Scientist: The surface this antibody Fv is modelled to cover lies on a MerR-type helix-turn-helix protein from Chloroflexota. It spans helices and loops, mixing charged side chains with hydrophobic ones.

The target sequence is: MPENSDGAWYIISVAAQRAEVHEQTLRHYERLGLIAPARKGNSPHSPRLYSDNDIERVIHIRSLMRDLGVNLAGVEAILHMKDRMERMQEELEQEMISLREQHASETRRLKDIIERLQRGSLS

The starting design is: VH: QVQLVQSGAEVKKPGASVKVSCKASGYTISDYVLNWMRQAPGQGLEWMGWIYGGLGRTTYADKFQGRVTFTLDTSISTAYMELSRLRSDDTAVYYCARADEPSYDYLAYWGQGTLVTVSS VL: DVVMTQSPLSLPVTLGQPASISCRSSQSLLEDDGTPYLHWYLQKPGQSPQLLIYLASKRASGVPDRFSGSGSGTDFTLKISRVEAEDVGVYYCMQTFQTPDTFGQGTKLEIK

Folding the sequences together gives this model.
């Protein structure tokens, strides 16, 4: 079985209904590489299986085309930039976590030094 | 109103290249998959592949992979098919064609054809 | 590759009589919802091909209702109820179910 975190799989007629497109649109998007549906089992020509993620991607592409008046090239560019922005945000979050850890470690070190100096002075 | 007008007939020698043009009018050429076919004299139709200009995507039939290139110049609404290392069995009428809707794969509009003759 | 086999390859017909052309694929052309990816074209003498029937049974715009398509799976038929002089030419079936797209050999329809 193909990987799907939600566990749900849909044949083309159901996927088309859920995405509110004709099945030809799903085949078109697959041919263009915009979605990559799975196949069930190892049987030759097992049915195409669409994940929730595939359906959501089709819905998103259609909504961008409708709402922004862009063609598929414009949609692909928008989605690519969104992916890049998400990766950059994740990288910044990891860097901030690392810097917080370094800051906390240095703060603990400085506090230890101050305590030793204060003990030596009072002692 | 949709029209696909192809370049004129060409005569080439074996080993040369040919570049056939297909000028589109009545629509935005990059919005549709444009297919290329050929038909040797007295023979049937053979699919060569397609180009989708909106995403810069191409697909070539295995038989032509490495010898054919599809390109698109959107500024003059013209697609090109270039076939290299020509042989005598490349003599054919070459066609461009597209569907009547962007997501369909049947061929509703056809160019008039371009005869390419490869002879020594 | 999907092999498309047409029969007959030559079809002489008397004006006003019916004609029937068969197209067989080496594998099923049906999607899960039963949609068949099989199309028919007519190439009249000296002309580019023109679409007659798409998705096995749907007539293209401007195609007379004497043309009809039927079939499913691997066996498809194009029928002309009454052949007219303008129907002379070569008929091709084409599948677009699986890349590469492939055509049948053609059926040449002639008036006796």
């Amino acid at each position: 079985m193909p990987e799907n975190s939600d566990g749900a799989w849909y044949i083309i007629s159901v996927a088309a209904q859920r995405a509110e497109v004709h099945e030809q649109t799903l085949r078109h998007y697959e041919r263009l590489g915009l979605i990559a549906p799975a196949r069930k089992g190892n049987s030759p020509h097992s049915p195409r299986l669409y994940s929730d993620n595939d359906i959501e991607r089709v819905i998103h592409i259609r909504s961008l085309m409708r709402d922004l008046g862009v063609n598929l090239a414009g949609v692909e560019a928008i989605l690519h930039m969104k992916d890049r922005m998400e990766r950059m945000q994740e990288e910044l979050e990891q860097e901030m976590i690392s810097l917080r850890e370094q800051h906390a470690s240095e703060t603990r070190r400085l506090k230890d030094i101050i305590e030793r100096l204060q003990r030596g002075s009072l002692s | 109103q949709v029209q696909l007008v192809q370049s004129g007939a060409e005569v080439k020698k074996p080993g040369a290249s040919v570049k056939v043009s297909c000028k589109a009018s009545g629509y935005t050429i990059s919005d549709y998959v444009l297919n290329w076919m050929r038909q040797a004299p007295g023979q049937g139709l053979e699919w060569m592949g397609w180009i989708y200009g909106g995403l810069g995507r191409t697909t070539y039939a295995d038989k032509f992979q490495g010898r054919v290139t599809f390109t698109l110049d959107t500024s003059i609404s013209t697609a090109y098919m270039e076939l290299s290392r020509l042989r005598s069995d490349d003599t054919a009428v070459y066609y461009c064609a597209r569907a009547d809707e962007p997501s369909y794969d049947y061929l509703a509009y056809w160019g008039q054809g371009t005869l390419v003759t490869v002879s020594s | 590759d999907v092999v498309m086999t047409q029969s007959p390859l030559s079809l002489p017909v008397t004006l006003g009589q019916p004609a029937s052309i068969s197209c067989r694929s080496s594998q099923s052309l049906l999607e899960d919802d039963g949609t068949p990816y099989l199309h028919w074209y007519l190439q009249k003498p000296g002309q580019s091909p023109q679409l007659l029937i798409y998705l096995a049974s749907k007539r293209a715009s401007g195609v007379p209702d004497r043309f009809s398509g039927s079939g499913s799976g691997t066996d498809f038929t194009l029928k002309i109820s009454r052949v007219e002089a303008e129907d002379v030419g070569v008929y091709y079936c084409m599948q677009t179910f699986q890349t590469p797209d492939t055509f049948g050999q053609g059926t040449k329809l002639e008036i006796k």

HC and LC mark the binder's heavy and light chains, each numbered sequentially. How should I read the results?

Colleague: Every structure and outcome here is a model's prediction, not an experimental result. Each round mutates the working design, meaning the best so far, and is judged against it.

Scientist: How does HC S103->G + LC Y37->A alter the interaction?

Colleague: The predicted interaction is diminished. The pair removes a hydroxyl from CDR-H3 and an aromatic ring from CDR-L1. Neither the start nor this variant can be placed reliably on the target, so no particular contact explains the drop.

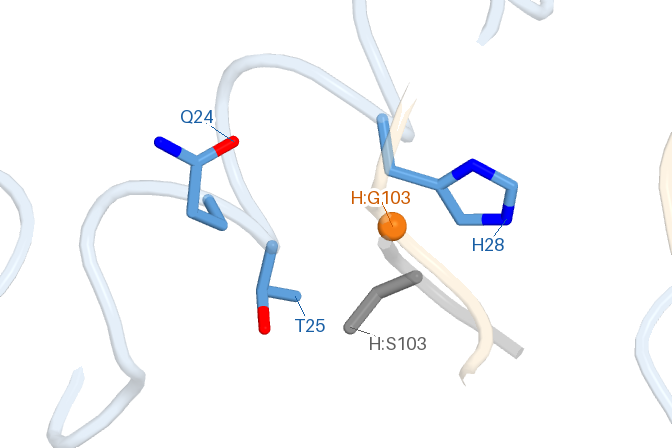
HC S103->G is shown with target Q24, T25 and H28, with the old side chain gray, the new one orange and target residues blue. These views use one predicted model apiece and draw its polar contacts as dashes; a bond that most other predictions lack is treated as absent in the text.

Scientist: How does HC Y52->L bind compared with the working design?

Colleague: More weakly, in the prediction. Leucine keeps this CDR-H2 position hydrophobic but gives up the ring and hydroxyl. With the binding geometry unsettled, I can't say which matters.

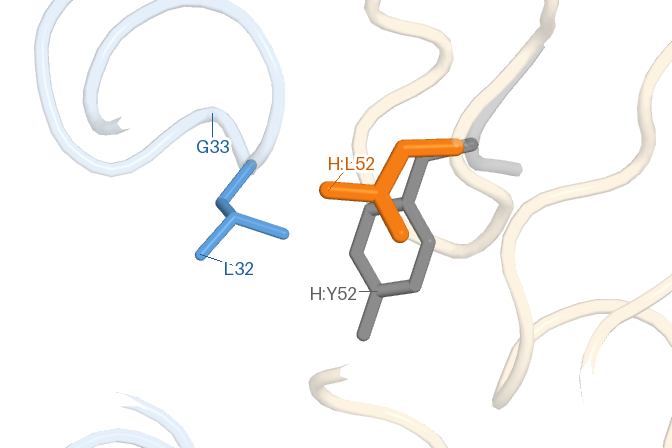
HC Y52->L appears with target L32 and G33, the old binder overlaid on the new pose.

Scientist: Does HC R57->Y + LC T96->Y leave binding better or worse?

Colleague: Worse, as modelled. CDR-H2 loses a positive charge, and both it and CDR-L3 gain a bulky ring. There are no dependable contacts to tell the two effects apart.

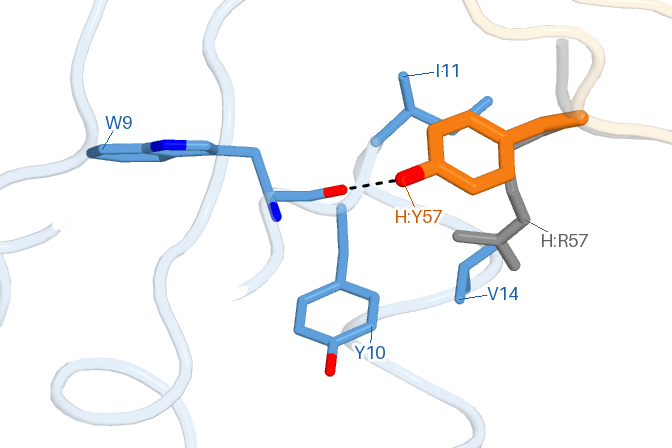
HC R57->Y appears with target W9, Y10, I11 and V14, the old binder overlaid on the new pose.

Scientist: Would you estimate that HC L55->D strengthens, weakens or preserves binding?

Colleague: Weakens, by this estimate. A carboxylate replaces a greasy side chain in CDR-H2. Burying that charge could be costly, though the binder's placement is too uncertain to show it.

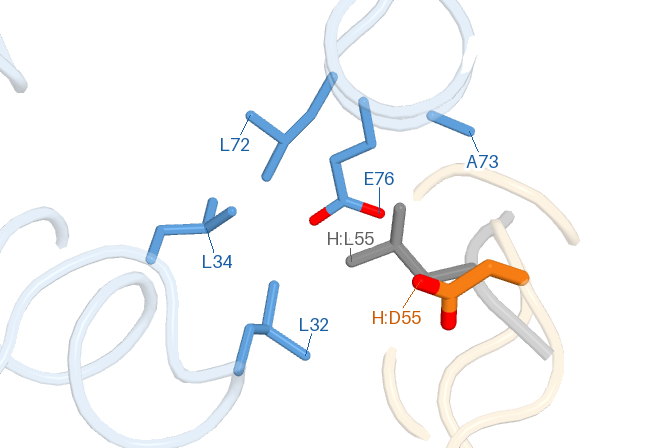
HC L55->D is shown with target L32, L34, L72, A73 and E76.

Scientist: What's the verdict on HC D31->Y?

Colleague: Unfavorable: weaker predicted binding. Trading an acid for a ring in CDR-H1 still gives no clear docking arrangement, and so no explanation. The start remains the working design.

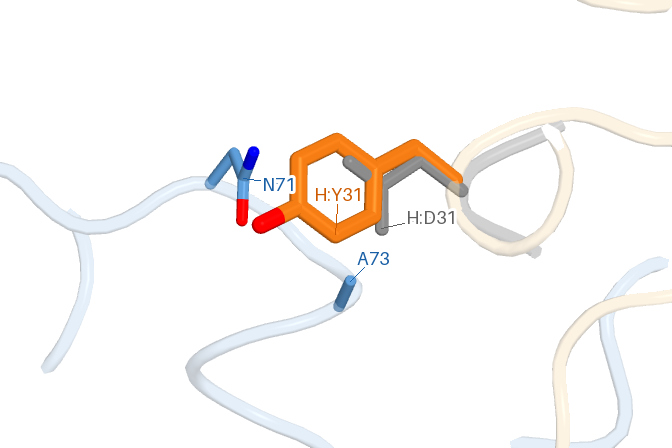
HC D31->Y appears with target N71 and A73, the old binder overlaid on the new pose.

Scientist: Does LC Q98->N enhance binding?

Colleague: Yes, it is predicted to. The binder now takes up a well-defined position, with LC N98 in CDR-L3 hydrogen-bonding to R39 in a target loop. Asparagine carries the same amide on a side chain one carbon shorter, which may fit better beside the arginine. This mutation is carried forward.

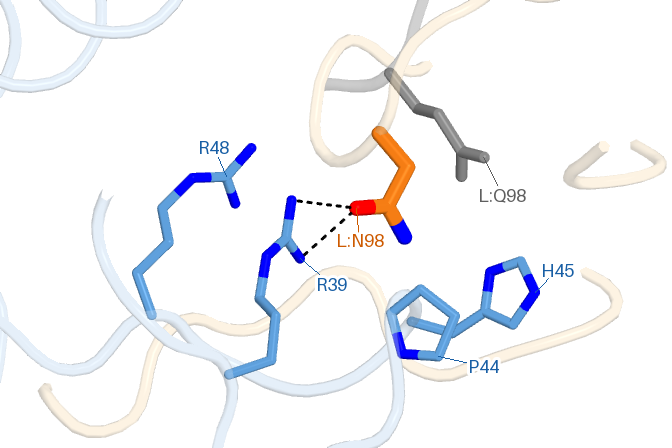
LC Q98->N is shown with target R39, P44, H45 and R48.

Scientist: What does LC D33->Y + LC Y37->R do to the interaction?

Colleague: It diminishes the modelled interaction. In the working design's CDR-L1, LC D33 rests against target I12 and S13, near the like charge of target E23, while LC Y37 lies against target R27. The variant's placement is uncertain. Arginine beside arginine may repel, masking any benefit from removing the acid.

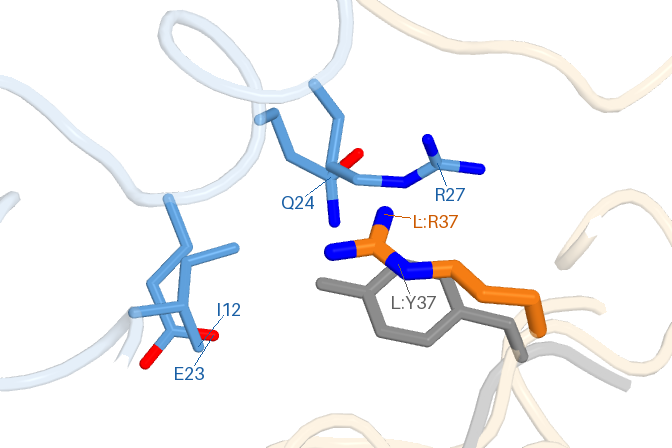
LC Y37->R is shown with target I12, E23, Q24 and R27.

Scientist: How does HC D31->G + LC F97->V compare with the working design?

Colleague: It is predicted to bind far more weakly. Beforehand, HC D31 only grazes target N71, whereas LC F97 presses against target S46 and P47 and makes a backbone hydrogen bond to target R48. Afterward, no reliable arrangement remains. I suspect the lost ring, but neither mutation is tested alone.

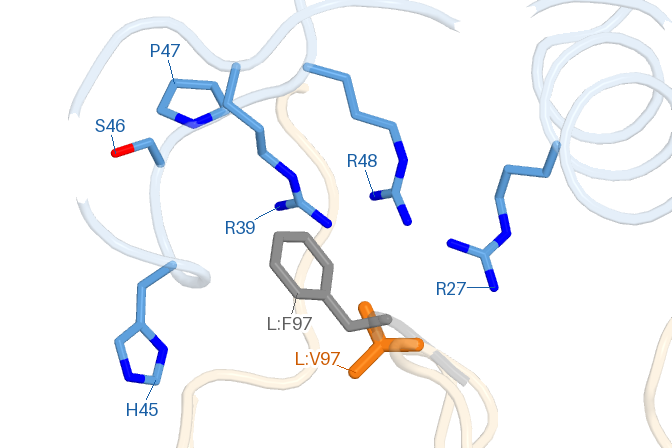
LC F97->V is shown with target residues including S46, P47 and R48.

Scientist: Is binding better or worse with LC Y37->D?

Colleague: Far worse, by prediction. The ring against target R27 is gone, and the binder no longer settles clearly. An acid might seem a natural partner for arginine, but charge apparently cannot replace a broad face to lie against.

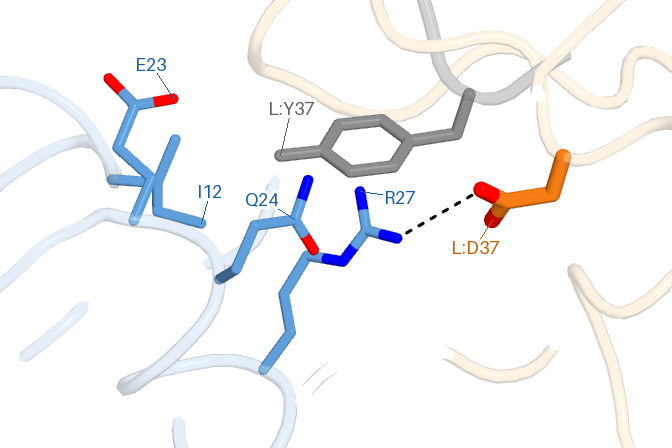
LC Y37->D is shown with target I12, E23, Q24 and R27.

Scientist: What's your estimate for LC Y37->V?

Colleague: It greatly weakens computed binding, again leaving the geometry unresolved. Valine is hydrophobic but short, and probably cannot cover target R27 as tyrosine does.

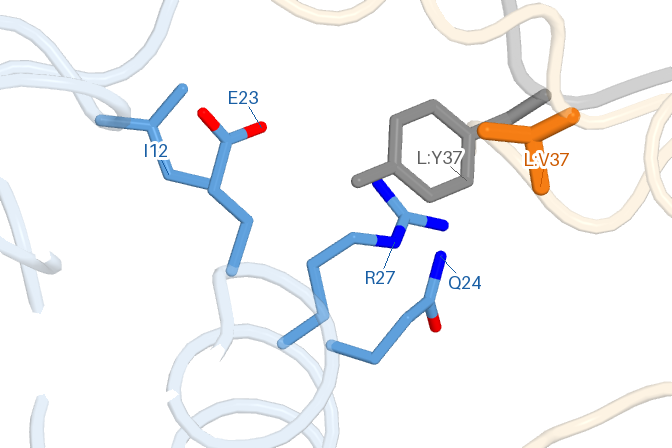
LC Y37->V is shown with target I12, E23, Q24 and R27.

Scientist: And the verdict on LC N98->E?

Colleague: Unfavorable: binding is expected to weaken. The asparagine hydrogen-bonds to target R39, while the glutamate variant has no trustworthy placement. Glutamate and glutamine are both longer and both fare worse, suggesting that fit matters more here than opposite charge.

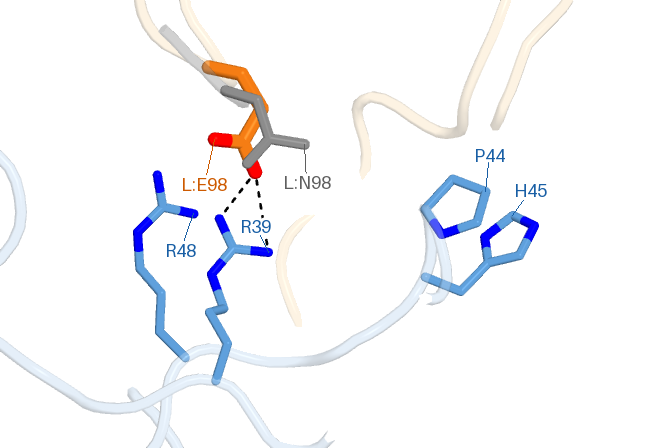
LC N98->E is shown with target R39, P44, H45 and R48.

Scientist: Does LC L30->E + LC D32->Y enhance binding?

Colleague: Yes, predicted binding improves greatly. In CDR-L1, LC position 30 just brushes target P47 before and after. LC Y32 gives up the aspartate's salt bridge to target K40, keeps its contacts with target I11 and P47, and reaches target L49. That nonpolar patch plausibly suits a ring better, though the credit belongs to the pair.

Elsewhere, LC F97 gains a backbone hydrogen bond to target R27 and loses touch with target S46, while HC D105 and LC E31 lose their salt bridges to target R27. Both mutations join the working design.

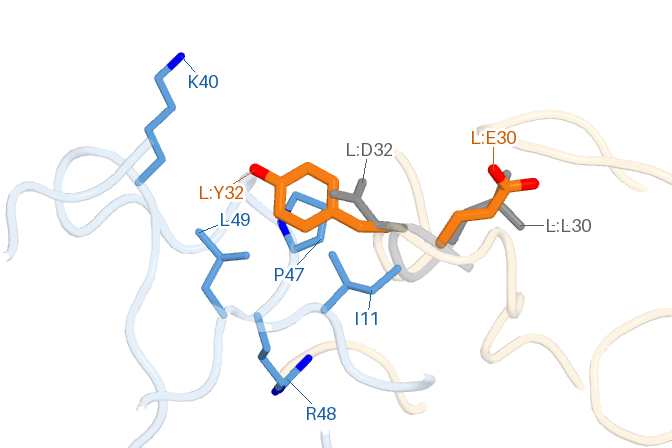
LC L30->E + LC D32->Y is shown with target I11, K40, P47, R48 and L49.

Scientist: How does HC R57->S alter the interaction?

Colleague: The computed interaction is diminished. HC R57 hydrogen-bonds to the backbone of target L32 and forms a salt bridge with target E76. Serine makes neither bond and scarcely reaches that glutamate, and HC L55 loses contact with target L72. Arginine's length and charge both seem useful.

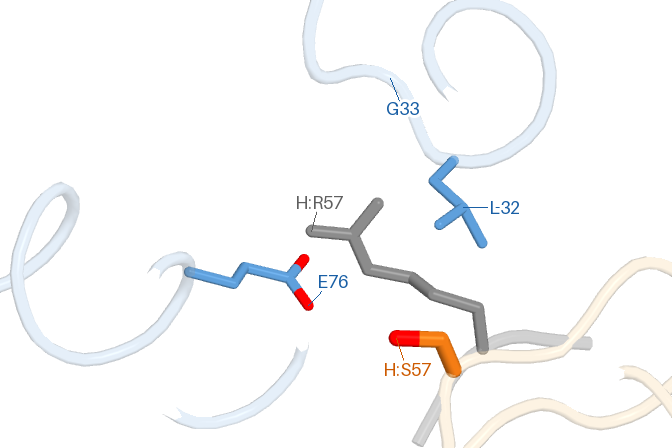
HC R57->S is shown with target L32, G33 and E76.

Scientist: How does HC Y52->R + LC Y37->F bind relative to the working design?

Colleague: More weakly, as modelled. HC Y52 lies against target L32 and L72. Arginine keeps only the former, adding a hydrogen bond to the backbone of target R31. LC F37 still covers target R27 but lacks tyrosine's hydrogen bond to target Q24.

Neighbors shift too: HC Y32 meets target H28, and HC V33 meets target R31 and L32, but HC W50 leaves target L32, and HC L55 leaves target L32 and L34. Poorer coverage of these leucines may be the cost, though either mutation could contribute.

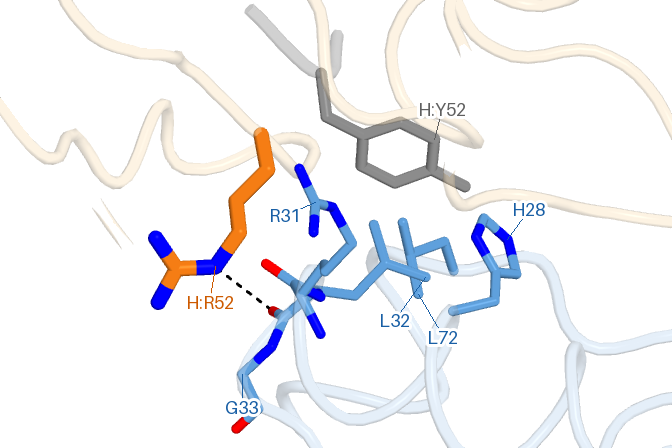
HC Y52->R is shown with target H28, R31, L32, G33 and L72.

Scientist: Better or worse with LC Y37->L + LC F97->M?

Colleague: Far worse, in the prediction. The rings against target R27 and P47 both become nonaromatic chains, and the binder's position becomes uncertain. Hydrophobicity alone seems insufficient at one or both sites.

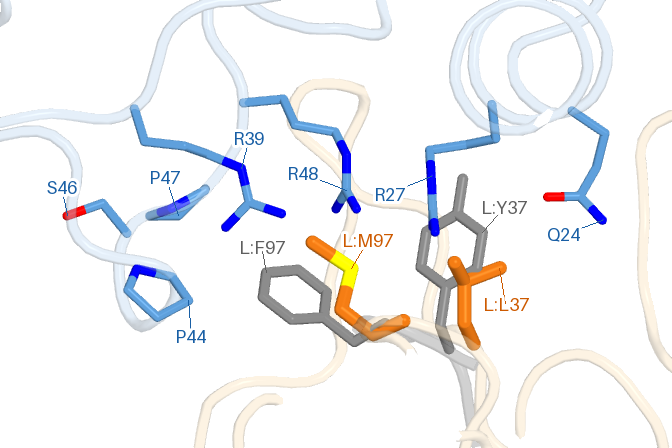
LC Y37->L + LC F97->M appears with target residues including Q24, R27, P47 and R48, the variant overlaid on the earlier design's pose.

Scientist: Does LC Q27->N + LC Y37->W strengthen, weaken or preserve binding?

Colleague: Strengthens, by this estimate. In CDR-L1, LC N27 keeps the packing and hydrogen bond with target H45 but loses glutamine's bond to the backbone of target P44. LC W37 stays against target R27 and trades a hydrogen bond to target Q24 for packing against it. The larger ring may cover this helix better, though its effect isn't isolated. Both mutations are kept.

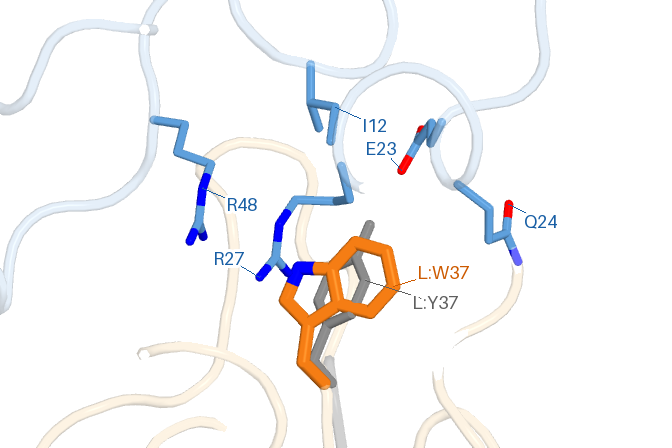
LC Y37->W is shown with target I12, E23, Q24, R27 and R48.

Scientist: Which design comes out best overall?

Colleague: The one carrying LC Q27->N + LC L30->E + LC D32->Y + LC Y37->W + LC Q98->N, with HC unchanged. It is predicted to bind far better than the start, through a well-defined interface.

Its sequence is: VH: QVQLVQSGAEVKKPGASVKVSCKASGYTISDYVLNWMRQAPGQGLEWMGWIYGGLGRTTYADKFQGRVTFTLDTSISTAYMELSRLRSDDTAVYYCARADEPSYDYLAYWGQGTLVTVSS VL: DVVMTQSPLSLPVTLGQPASISCRSSNSLEEYDGTPWLHWYLQKPGQSPQLLIYLASKRASGVPDRFSGSGSGTDFTLKISRVEAEDVGVYYCMQTFNTPDTFGQGTKLEIK

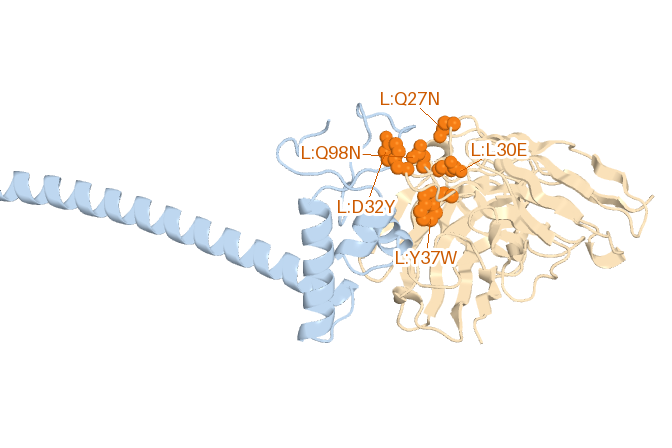
The final complex shows the target in pale blue and the binder in pale orange, with side chains that differ from the start as orange spheres.

Scientist: So what does this target want from a binder?

Colleague: The predictions favor aromatic faces on the light chain: LC W37 against target Q24 and R27, LC Y32 over target I11, P47 and L49, and LC F97 against target P47. Short amides supply hydrogen bonds, from LC N98 to target R39 and the P44 backbone, and from LC N27 to target H45.

On the heavy chain, they favor large hydrophobic side chains, HC W50, Y52 and L55, around target L32 and its neighboring leucines. Salt bridges join HC R57 to target E76, HC D105 to target R31, and LC E31 to target R48.

They disfavor a nonaromatic residue at LC 37, a longer side chain at LC 98, losing the ring at HC 52, an acid at HC 55 and a short, neutral residue at HC 57. Although this surface is rich in arginine, adding an acid at LC 37 or LC 98 lowers predicted binding, so at those positions shape appears to come before charge.